The target is the molybdopterin synthase sulfur carrier subunit from Leptospira.

Target sequence: MVVQILFFAAMKDYFPSQDRLELSESTNVRSLRETLAERKPEASSLLSLSRFAVNQTVVNDDHILQEGVVIAVLPPSSGG

Starting binder: NPRMDKALKKAKKAFKRLLKAPKSKKAKDRFLDRLNDYAEAIIDADAQGENETEAYEKLFKLTNGFMNVLDANQ

This is the structural model for those sequences.
Amino acid sequence: MVVQILFFAAMKDYFPSQDRLELSESTNVRSLRETLAERKPEASSLLSLSRFAVNQTVVNDDHILQEGVVIAVLPPSSGG
Amino acid sequence: NPRMDKALKKAKKAFKRLLKAPKSKKAKDRFLDRLNDYAEAIIDADAQGENETEAYEKLFKLTNGFMNVLDANQ
């Protein structure tokens, strides 16, 4: 399963603005969050605080990802 | 919110330019930069307690539009 991910704001300190990622079938947002944290352990805390959006809406960690879906990763504000 | 309004306007302009040159790396990179400026403005406004639901919807529409351009030209 291949998905497209856009990383915004502080996420760009650890990931490119846009990336293509191959995932196992029936992957949920929780597993994606864990996969990203394994690839960039330095981002683990920020990832744990970040919201993931799919199909124009913020989703929870139990949300199942589908082939070719576009995912936006939205970190919290740094302190504004 | 003027910051969000300006960033949205610039992102829409960059998207129109991308539609005219959908295989251009420069157009893709410019759009992603403008889109990020909009996202940062929304995130900062959200942290100030503003309701940004509609702004996030517009961000995601542009994100999906970008991906449609990529799929059509890949």

Nothing here is measured; every structure and outcome is a computed prediction.

Problem: Is complex formation favoured or disfavoured by Y to V at position 56, T to G at position 63 and M to F at position 67, all in the binder's third helix?

Solution: Favoured, the prediction says, so this design becomes the template, the best so far and the base for further edits. F67 keeps methionine's contacts with target Q4 and V70 and adds L6 and Q18, while G63 only grazes L6, where threonine packed. V56 trades tyrosine's contacts with target R51 and L74 for Q56, and binder E52 now forms a salt bridge with R51. Glycine may make room for the ring, but no single edit can take the credit.

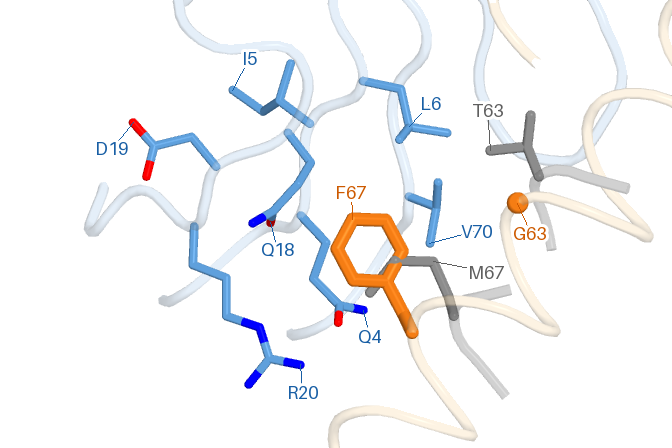
M to F at position 67 and T to G at position 63 near target Q4, L6, Q18 and V70, with old side chains gray, new ones orange and target residues blue. Each close-up shows one of several predicted models, with close polar atoms joined by dashes; a bond that most other predictions lack is treated as absent in the text.

Problem: Does F to Y at position 66, in the third helix, improve recognition of the target?

Solution: No, predicted recognition worsens, and F66 stays. Either ring rests against target Q18, so the contacts leave the difference unexplained. Perhaps the added hydroxyl sheds water without finding a partner.

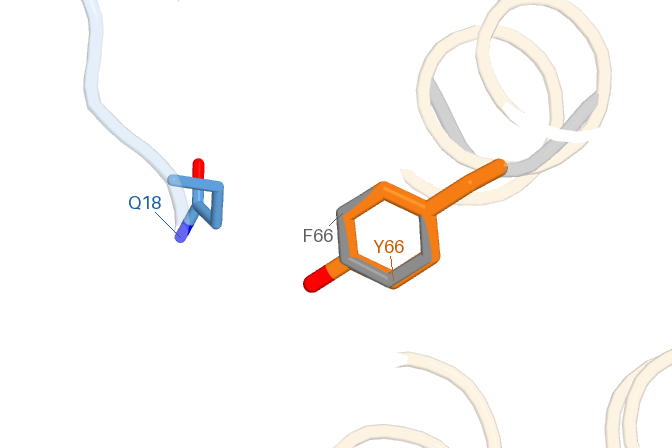
F to Y at position 66, beside target Q18.

Problem: Is binding lost with D to N at position 44, in the second helix?

Solution: No, it's predicted to be preserved. Aspartate hydrogen-bonds to target S77, whereas the neutral asparagine finds no lasting partner, which suggests that this bond contributes little. With nothing gained, the template keeps D44.

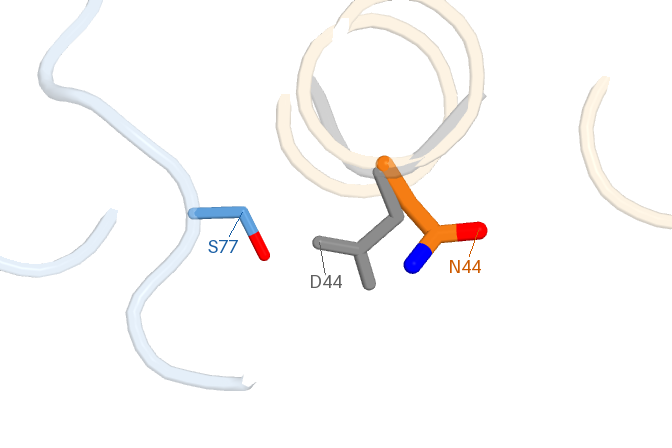
D to N at position 44, beside target S77.

Problem: Is complex formation favoured or disfavoured by E to V at position 40, L to F at position 59 and F to Q at position 66?

Solution: Strongly disfavoured in the model, and the template stands. There, E40 in the second helix meets target A9, while L59 and F66 in the third meet target F8 and Q18. The variant cannot be placed reliably on the target, so its contacts are unknown. A ring at position 59 might crowd F8, but any of the edits could be responsible.

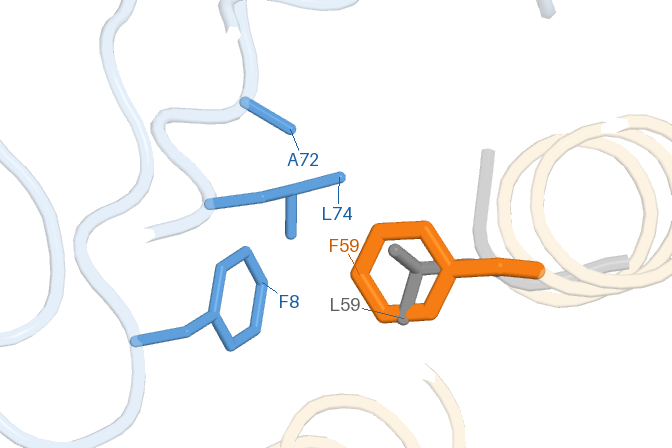
L to F at position 59, with target F8, A72 and L74.

Problem: Does N to I at position 64, in the third helix, confer improved recognition?

Solution: No; computed recognition is about the same. Isoleucine packs against target V70, which asparagine only brushes. Pairing hydrophobic side chains looks attractive, but it brings no clear benefit in this template, and the edit is not carried forward.

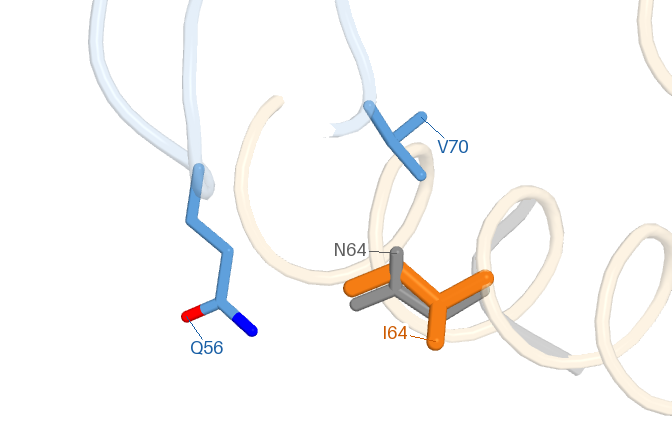
N to I at position 64, with target Q56 and V70.

Problem: Is binding lost with L to Y at position 70, near the end of the third helix?

Solution: Yes, predicted binding declines, so L70 remains. Leucine lightly touches target Q18 and R20, and tyrosine keeps only the glancing contact with R20. Such faint contacts explain little, though the larger ring may fit this edge less well.

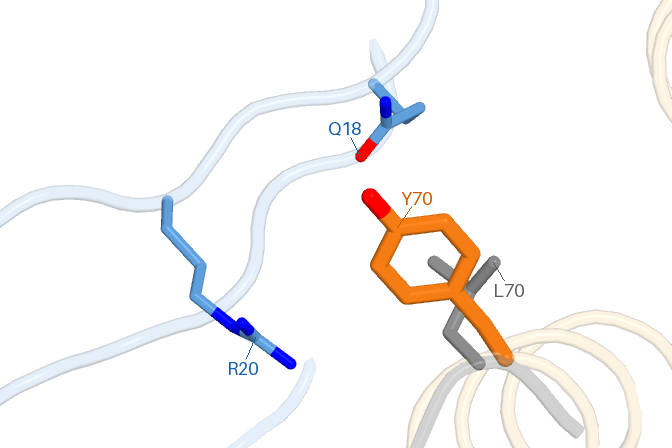
L to Y at position 70, with target Q18 and R20.

Problem: Is complex formation favoured or disfavoured by G to K at position 63?

Solution: It is predicted to be strongly disfavoured, and G63 stays. Glycine sits where the third helix just meets L6 on a target strand, and with lysine no dependable bound arrangement emerges. The likely reason is that a long, charged side chain has neither room nor a suitable partner against that leucine.

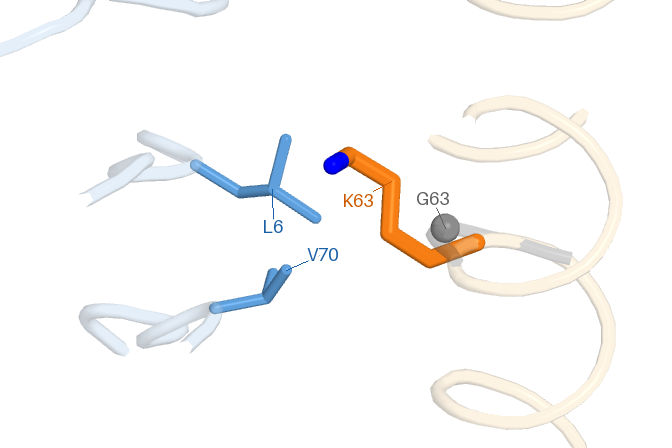
G to K at position 63, with target L6 and V70.

Problem: Does recognition improve with E to Y at position 52, N to V at position 64 and F to H at position 67?

Solution: No, modelled recognition worsens sharply, and none of the edits is kept. In a binder loop, Y52 replaces the salt bridge to target R51 with a hydrogen bond. V64 sits more snugly on target V70 than asparagine does, while H67 holds target Q4 and V70 but loses L6 and Q18. Both the lost charge pair and the reduced ring packing are plausible causes.

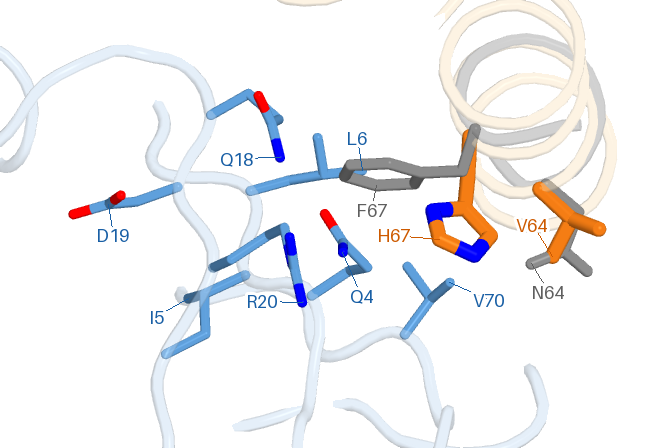
F to H at position 67 and N to V at position 64, near target Q4, L6, Q18 and V70.

Problem: Is binding lost with I to L at position 43, in the second helix?

Solution: Yes, binding is expected to decline, and the template keeps I43. Isoleucine lies against target L74 and S77, whereas leucine meets P75 instead. The two side chains are equal in size and similarly greasy, so the position of the branch probably matters here.

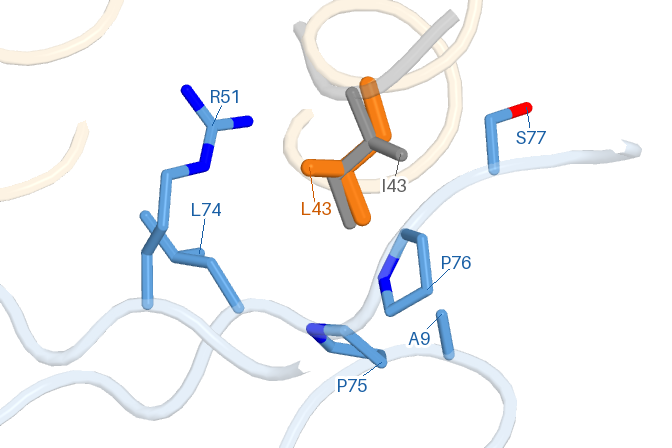
I to L at position 43, near target L74, P75, P76 and S77.

Problem: Is complex formation favoured or disfavoured by F to G at position 60, in the third helix?

Solution: Favoured in the prediction, and this design becomes the template. Phenylalanine presses on target A53, V54, Q56, V70 and A72, while glycine merely skims N55 and Q56. Its neighbours gain, however: binder V56 now packs against target V58, and binder K61 against target Q56. Removing the ring may let the helix settle more comfortably, so a residue with many contacts can still be in the way.

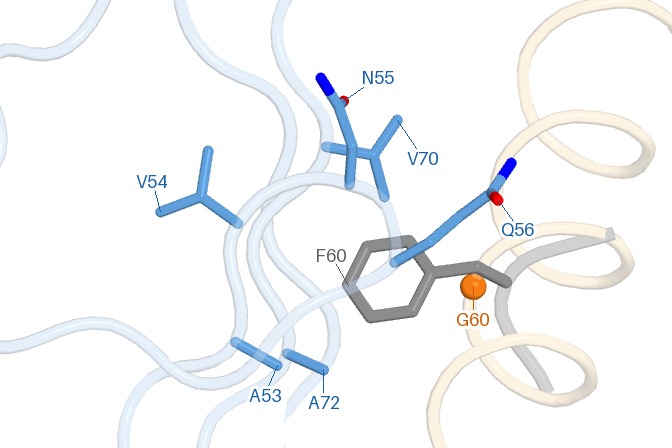
F to G at position 60, with target A53, V54, N55, Q56, V70 and A72.

Problem: Does recognition improve with L to V at position 35, N to M at position 36 and V to K at position 56?

Solution: No, predicted recognition is far worse, and the template is unchanged. Its L35 and N36, in the second helix, both lean on target F8, and N36 also touches target K12 and hydrogen-bonds to the backbone of A9. The variant has no trustworthy placement. Methionine probably forfeits that bond, valine may fall short of F8, and lysine would bring charge to where binder V56 meets target V58, but these effects cannot be separated.

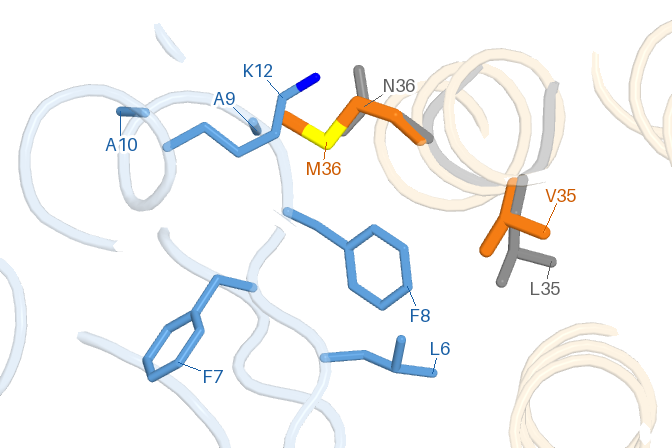
N to M at position 36 and L to V at position 35, overlaid on the template's pose near target F8, A9 and K12.

Problem: Is binding lost with E to A at position 57, in the third helix?

Solution: No, it's essentially preserved in the model. Glutamate packs against target Q56 and alanine scarcely reaches it, so the long acidic side chain seems dispensable. The template retains E57.

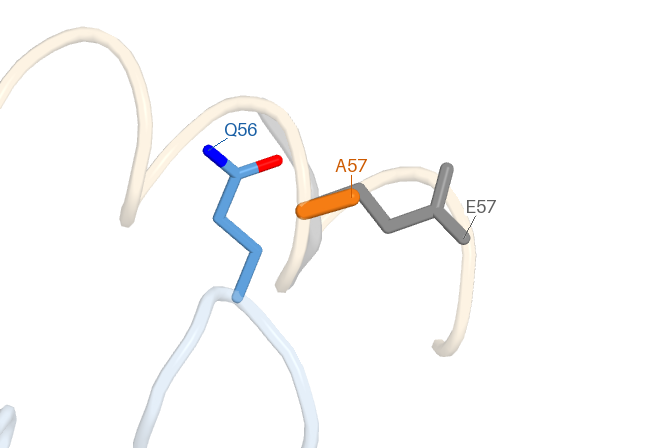
E to A at position 57, beside target Q56.

Problem: Is complex formation favoured or disfavoured by E to D at position 40, in the second helix?

Solution: Disfavoured, as computed, so E40 stays. Aspartate hardly reaches target A9, where glutamate packs, and binder I43 also loses target L74. The charge is unchanged and the side chain is a carbon shorter, which points to reach as the requirement.

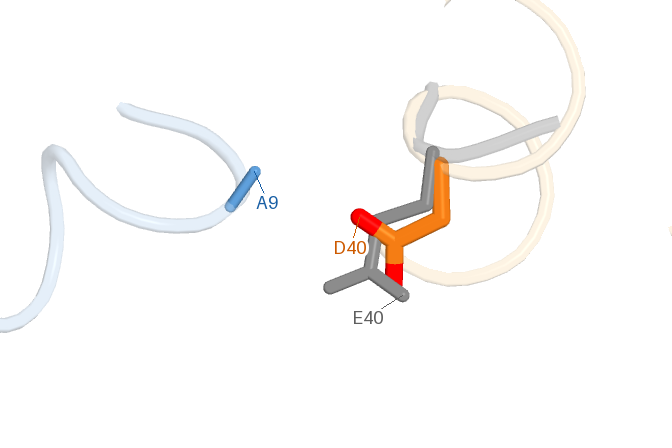
E to D at position 40, beside target A9.

Problem: Does F to H at position 67, on its own, confer improved recognition?

Solution: No, recognition is predicted to worsen, and F67 remains. Histidine again keeps target Q4 and V70 but gives up L6 and Q18. Elsewhere, binder D46 loses its contact with target R51, and binder D71 its salt bridge with target R20. The smaller, more polar ring seems to cover this strand surface less well.

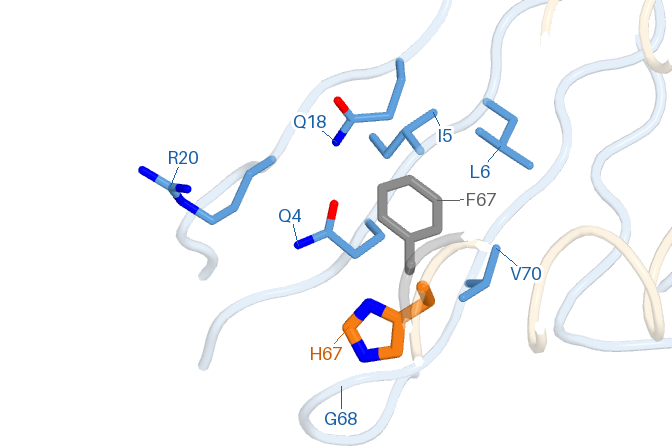
F to H at position 67, near target Q4, L6, Q18, R20 and V70.

Problem: Is binding lost with N to I at position 64, now that the template carries G60?

Solution: No, predicted binding improves, and this design becomes the template. Asparagine here already packs against target V70, and isoleucine keeps that contact and adds target N55. The same edit makes little difference alongside binder F60, so removing that ring may let isoleucine seat more fully. An edit's value can depend on its neighbours.

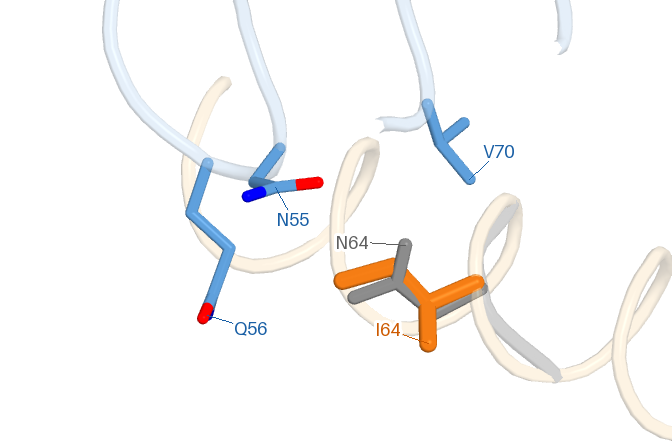
N to I at position 64, with target N55, Q56 and V70.

Problem: Is complex formation favoured or disfavoured by N to Y at position 36, G to H at position 60 and Q to E at position 74?

Solution: Strongly disfavoured in the prediction, so the template stands. Y36 keeps target F8 and K12 but trades the hydrogen bond to A9's backbone for bonds to S17. H60 packs across target V54, N55, Q56 and V70 and bonds to the backbone there. At the binder's tip, E74 forms a salt bridge with target R20, where glutamine has no stable partner. Meanwhile, binder I43 loses target L74 and P75, and binder V56 loses target V58. The bulkier residues may make their new contacts by displacing more useful ones.

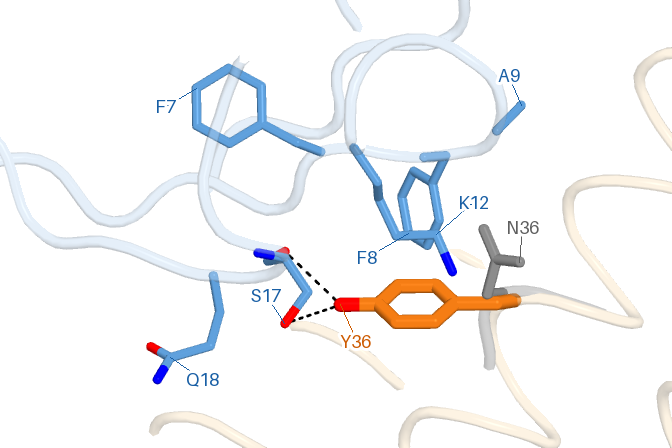
N to Y at position 36, near target F8, A9, K12 and S17.

The best design overall is predicted to bind far better than the start, with a confidently modelled interface. It carries Y to V at position 56, F to G at position 60, T to G at position 63, N to I at position 64 and M to F at position 67.

Final binder: NPRMDKALKKAKKAFKRLLKAPKSKKAKDRFLDRLNDYAEAIIDADAQGENETEAVEKLGKLGIGFFNVLDANQ

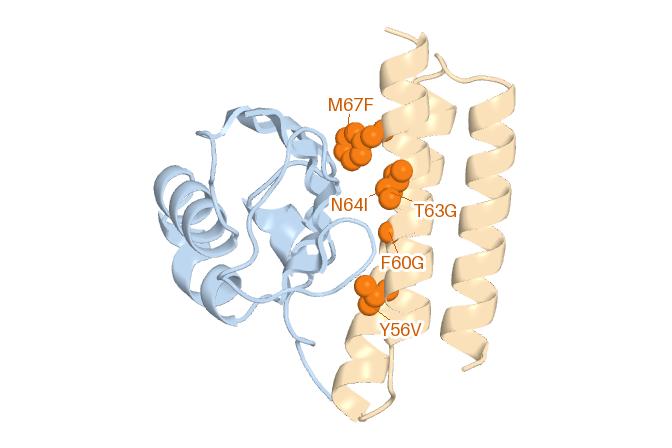
The whole final complex, with the target pale blue, the binder pale orange and the side chains that differ from the start as orange spheres.

On the binder's third helix, the predictions favour glycine at position 60 amid hydrophobic side chains. Phenylalanine at 67 covers target Q4, L6, Q18 and V70, phenylalanine at 66 meets target Q18, and isoleucine at 64 helps against target N55 and V70 once G60 is present. Binder V56 and G63 belong to this arrangement, though their benefit is never tested separately.

On the second helix, they favour isoleucine at 43 against target L74 to S77, and glutamate's reach at 40 toward target A9. Binder L35, N36, A39 and L59 surround target F8, and every design that alters this cluster fares far worse, albeit always with several edits at once. Binder D46 and D71 pair with target R51 and R20, while positions 44 and 57 tolerate the edits tried.

The predictions argue against lysine at 63, rings at 60, histidine at 67, tyrosine at 66 or 70, and even the modest swaps to leucine at 43 or aspartate at 40. This target appears to reward a close fit of both helices more than extra contacts from any one bulky side chain.